User: What surface does this nanobody cover on its target, a bacterial secondary thiamine-phosphate synthase enzyme?

Target: MHETIYVDTPKGDSLTLITEQVQEVVRDNGIQSGICFLIVPHTTAAITINSYLDPETAQDIVNDVRRLVPTRTDFHHIFDTPADAAGHIKASLIGNNETVLIEEGNLVLGDSQGLFFYDFDGPRRRKVLVKIVKG

Starting nanobody: EVQLVESGGGLVQAGGSLRLSCAASGSIGNYVVMGWYRQAPGKQRVVVASIGRLGRITYSNSVKGRFTISRDNAKNTVYLQMNSLKPEDTAVYYCWLVTQTVEYYWGQGTQVTVSS

Here is the predicted structure of the unmutated complex.
């Protein structure tokens, strides 16, 4: 059994801070200790853990990932748009899952760490699957 | 259009206590993280504590056990209870928040001075 959270993303590439949405799932289910698995069931979106305390880092991530895999017309993927083709690659590079420990009813993250949903083909209403194993 | 207003700073003797508060106005959403940074003279602004809407709390090691952060979601207000204050706690304390869309807002700062 898993929970689903939804993320409404803006046009283009974007990071959305979802730590509190995931924490809400933990709290609503009364989980005190365990493992939280987060799965992005989309081919053009990802999830990552990075700094929520440093405004420049989020902007640098989006800009530099876009530079690493820019939108191009020479991709072999022609089913949709060039942005969609670039999104598949970026999603594969970043990854579609994260794992976070739960202790004393809280996600265990470092002081500067937040959970970010990373969309590469917005605007979309996206999903994150949340599976918690008590322990 | 998000505005943060701090209050509660001042001068206090070492070992004393102060309580800071910060009210947020405007549309901030349900999943914002709020907190406090401080900037000592000649140093960079550093995190003190943060709190999520549902009460997930993070403290810097230098204040853990002495400071308590809390939040009143109905008033969009965050508080910092500072106990057992030391001269090294002297700084300008800035209220801060980050939205889900990764927009950052800062207050104007409130001075805390801890004398020996």

Model: It covers a strand around target L17, an acidic helix face bearing E20 and E24, and loops around Y52, L53 and L109. Numbering runs sequentially along each chain, without an antibody scheme. All structures and outcomes here are computed predictions, untested by experiment.

User: Could Y104S cost the binder some of its grip on the target?

Model: No, the predicted grip stays about as before. In CDR3, binder Y104 lies against target Y52 and P55 and hydrogen-bonds to the Y52 backbone. Serine keeps only the P55 contact, but binder R56 gains hydrogen bonds to the target backbone, which may compensate. The starting sequence remains the working design.

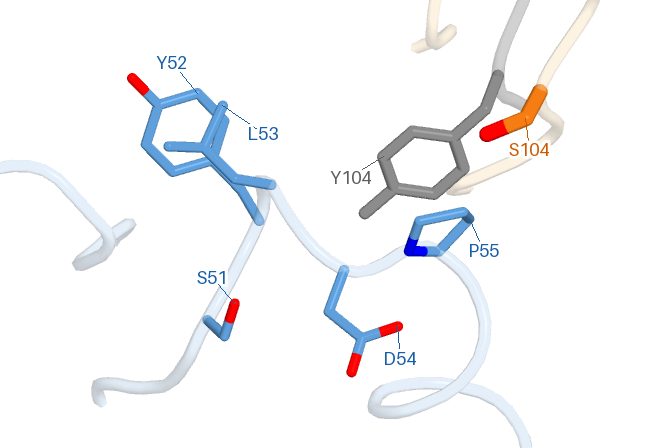
Y104S beside target Y52 and P55, with the old side chain gray, the new one orange and target residues blue. Only one of the repeated predictions is pictured each time, with dashes for its possible hydrogen bonds; only those that persist from model to model count as bonds in the text.

User: Does Y31W leave binding intact?

Model: No, it impairs predicted binding, so tyrosine stays. In CDR1, binder Y31 rests on target E20, Q21 and E24 and hydrogen-bonds to E24. Tryptophan finds no lasting contact, suggesting that the larger ring fits poorly against this helix.

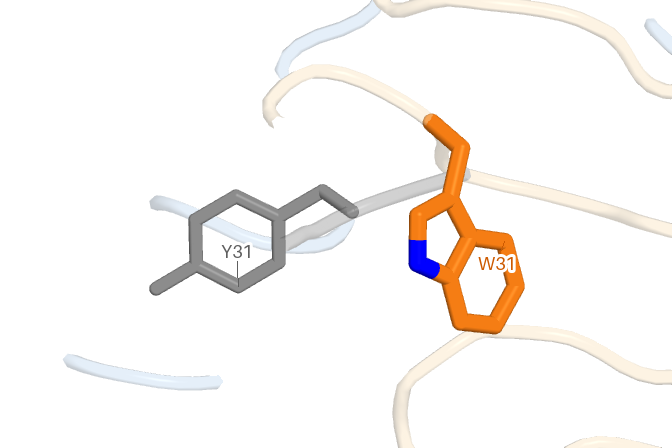
Y31W, with the old binder laid onto the new pose.

User: How does G52Y change affinity for the target?

Model: It lowers predicted affinity and is dropped. This CDR2 glycine only grazes target E20, whereas tyrosine meets target T19, E20 and Y52. Meanwhile, binder Y31 loses much of its hold on the helix, so the new contacts may not repay the cost of accommodating the ring.

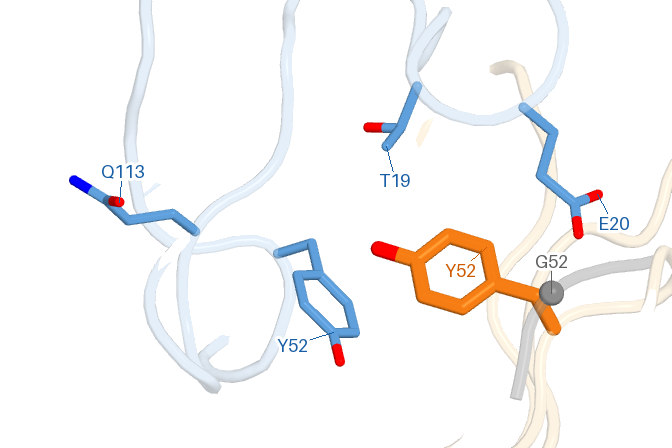
G52Y among target T19, E20, Y52 and Q113.

User: Could you help me understand how Y104L affects recognition of the target?

Model: Predicted recognition suffers badly, and Y104 stays. Leucine touches target P55 but loses both the packing and the hydrogen bond with target Y52. Binder V47 also parts from target L53, and binder W96 from target Y52, suggesting a wider disturbance along this loop.

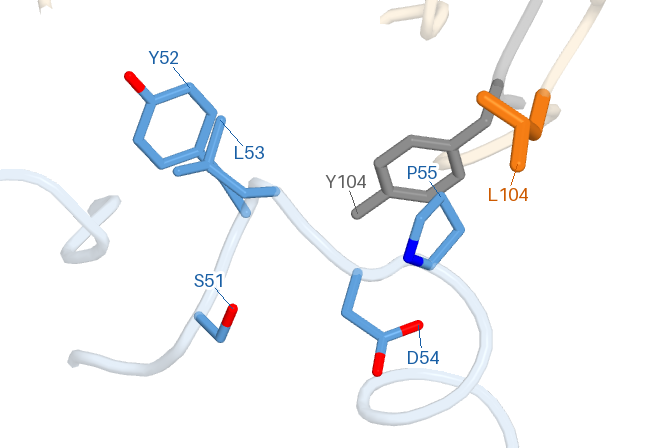
Y104L beside target residues S51 to P55.

User: Could Y104I weaken the grip?

Model: Yes, the modelled grip loosens greatly, so this is dropped too. Isoleucine repeats leucine's losses, and binder S50 also loses its hydrogen bond to target Y52. Since serine is tolerated, removing the ring cannot be the whole explanation. Branched aliphatic side chains here may unsettle the neighbouring contacts.

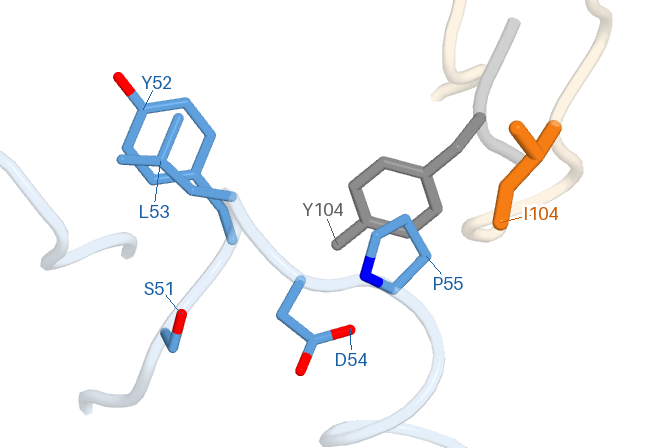
Y104I beside target residues S51 to P55.

User: Does V98L leave binding intact?

Model: Yes, and it improves predicted binding. Valine in CDR3 scarcely reaches target L17 and Y52, while leucine, one carbon longer, settles against both. Better filling of this hydrophobic space probably outweighs the lost contact between binder W96 and target Y52. V98L enters the working design.

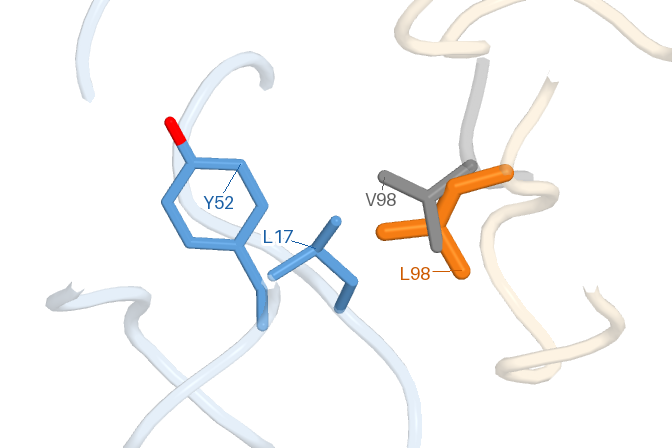
V98L with target L17 and Y52.

User: What does G52W do to affinity?

Model: It raises predicted affinity and is carried forward. Where glycine only brushes target E20, tryptophan lies against target L17, T19, E20 and Y52 and hydrogen-bonds to that tyrosine. Binder R53 also gains a salt bridge to target E20. Binder Y31 loses the same contacts as in the G52Y round, but the larger ring reaches target L17, which may help make the trade worthwhile.

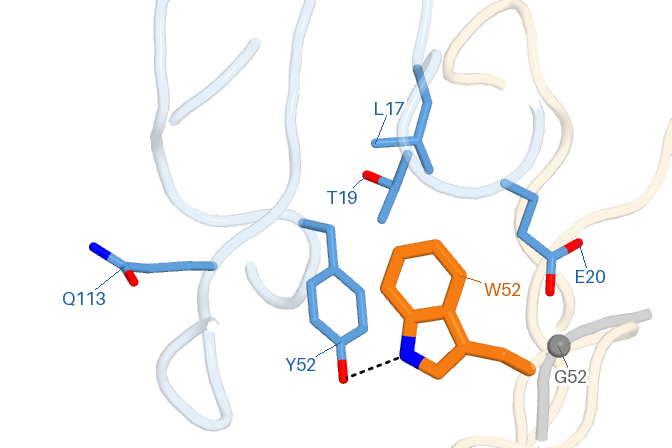
G52W among target L17, T19, E20 and Y52.

User: What is the effect of T58V on recognition?

Model: Predicted recognition looks essentially the same. Both of these similarly shaped side chains sit in CDR2 against target D111, so threonine's hydroxyl appears to add little. The working design keeps T58.

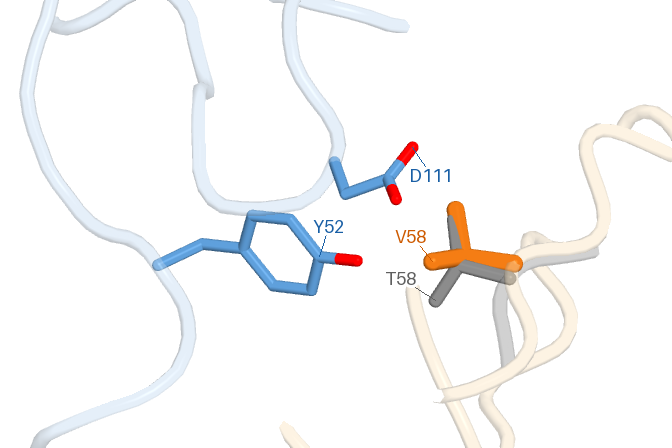
T58V near target Y52 and D111.

User: Could L54R cost the binder some grip?

Model: Yes, the predicted grip loosens, so L54 stays. This CDR2 leucine rests against target E20, Q23 and E24. Arginine keeps the E20 contacts and forms a salt bridge with E24, but gives up packing on Q23 and E24 and approaches the positive target R27. Repulsion and poorer packing plausibly outweigh the new bridge.

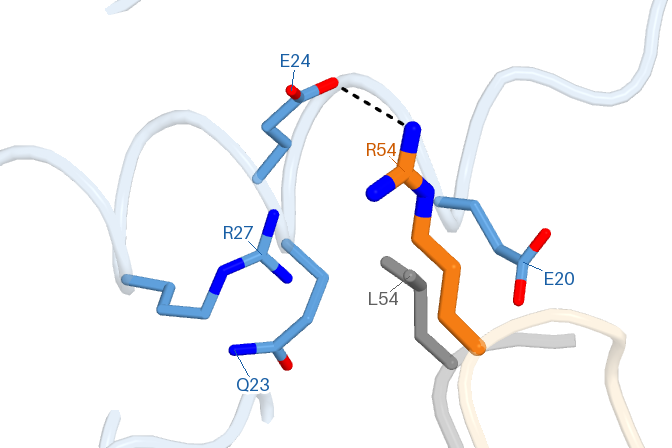
L54R beside target E20, Q23, E24 and R27.

User: Is binding preserved with V33P?

Model: Yes, predicted binding is essentially untouched. Proline in CDR1 keeps valine's contact with target Y52 and adds target L17. Binder Y31 regains its helix contacts, but binder V32 leaves target L17 and binder R53 loses its salt bridge. The gains and losses may cancel, and V33 stays.

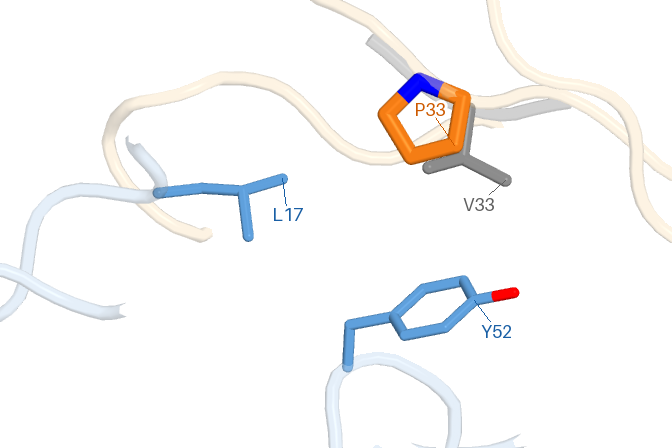
V33P with target L17 and Y52.

User: How does W52Y change affinity?

Model: It sharply lowers predicted affinity, so tryptophan stays. The new tyrosine still meets target T19, E20 and Y52, but lacks tryptophan's contact with target L17 and its hydrogen bond to target Y52. An aromatic ring alone seems insufficient, and the indole's reach and shape probably matter.

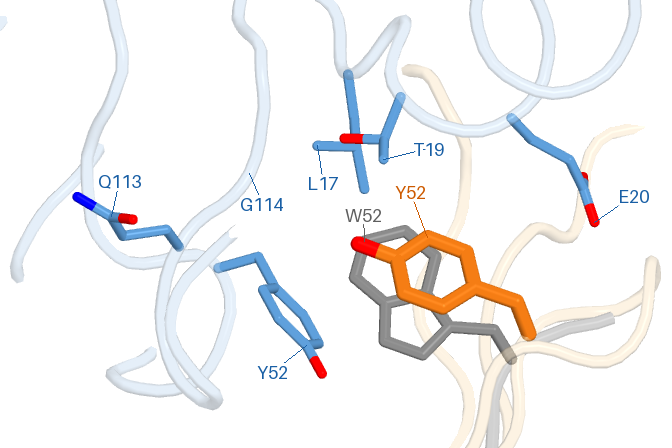
W52Y among target L17, T19, E20 and Y52.

User: I wonder how well the binder recognises the target with V33Q.

Model: Recognition suffers greatly in the prediction, and V33 is retained. Valine sits against target Y52, which glutamine hardly touches. Binder Y37 and S50 also lose their hydrogen bonds to the target L53 backbone and Y52, respectively. Since proline is tolerated, this position appears to suit compact, nonpolar residues.

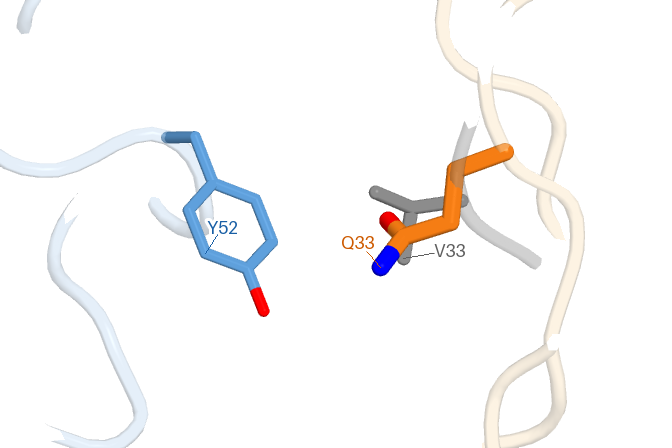
V33Q beside target Y52.

User: Could N30K loosen the grip?

Model: No, the predicted grip tightens, and N30K joins the working design. Asparagine in CDR1 has no stable partner, whereas the longer, positive lysine forms a salt bridge with target E24. Binder Y31 also recovers its helix contacts. Together these may outweigh losses that include binder W52's hydrogen bond and binder R53's salt bridge.

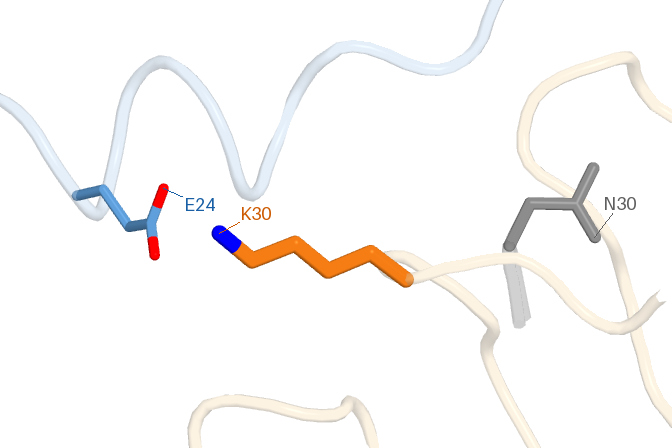
N30K beside target E24.

User: Does Y31F leave binding intact?

Model: Yes, predicted binding is about the same. Phenylalanine keeps the ring against target E20 and Q21 but loses the contact and hydrogen bond with E24. The hydroxyl seems dispensable, at least with binder K30 engaging that glutamate. The working design keeps Y31.

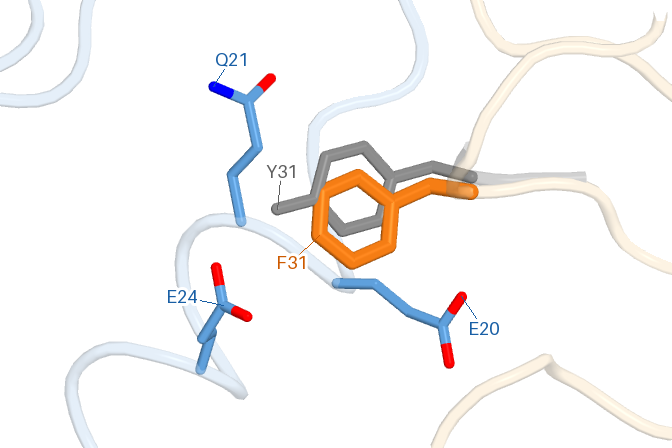
Y31F beside target E20, Q21 and E24.

User: How does W52G change affinity?

Model: It lowers predicted affinity, so W52 stays. Glycine gives up the ring's packing across target L17, T19, E20 and Y52, leaving a faint touch on E20. Tryptophan makes no hydrogen bond to the target in this working design, which suggests that its packing is valuable in itself.

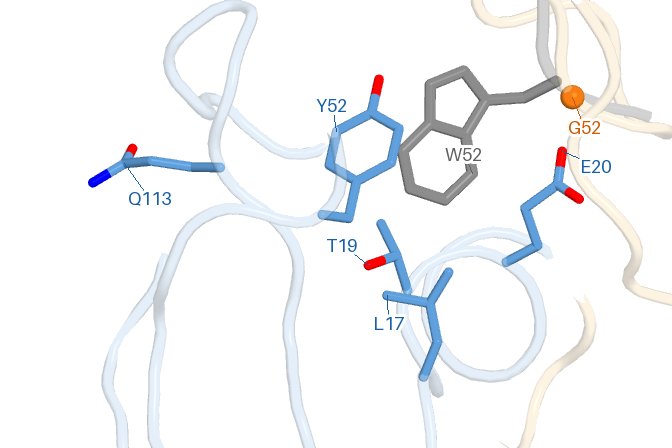
W52G among target L17, T19, E20 and Y52.

User: Which design comes out best overall?

Model: The one combining V98L, G52W and N30K. Its predicted binding is far better than the starting nanobody's, and its interface is modelled with confidence.

Final nanobody: EVQLVESGGGLVQAGGSLRLSCAASGSIGKYVVMGWYRQAPGKQRVVVASIWRLGRITYSNSVKGRFTISRDNAKNTVYLQMNSLKPEDTAVYYCWLLTQTVEYYWGQGTQVTVSS

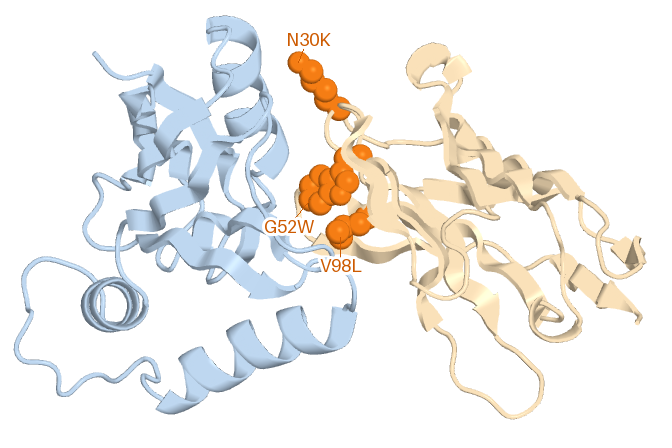
The final complex, with the target pale blue, the binder pale orange and the side chains changed by N30K, G52W and V98L as orange spheres.

User: What does this target want from a binder?

Model: The predictions favor hydrophobic side chains that span target L17 and Y52, namely tryptophan at binder position 52 and leucine at 98, with compact valine or proline at 33. Along the acidic helix, they favor lysine at binder position 30, tyrosine or phenylalanine at 31, and leucine at 54. Binder Y104 suits the target's Y52 loop, although serine is tolerated, and position 58 accepts threonine or valine. Binder Q100's hydrogen bonds to the target L17 backbone and binder Y37's to the L53 backbone also support the modelled interface, though no round varies these residues.

The predictions argue against leucine or isoleucine at binder position 104, glutamine at 33, tyrosine or glycine at 52, and tryptophan at 31. Positive charge needs careful placement: it is favored at binder position 30, facing target E24, but not as arginine at 54, where it also approaches target R27.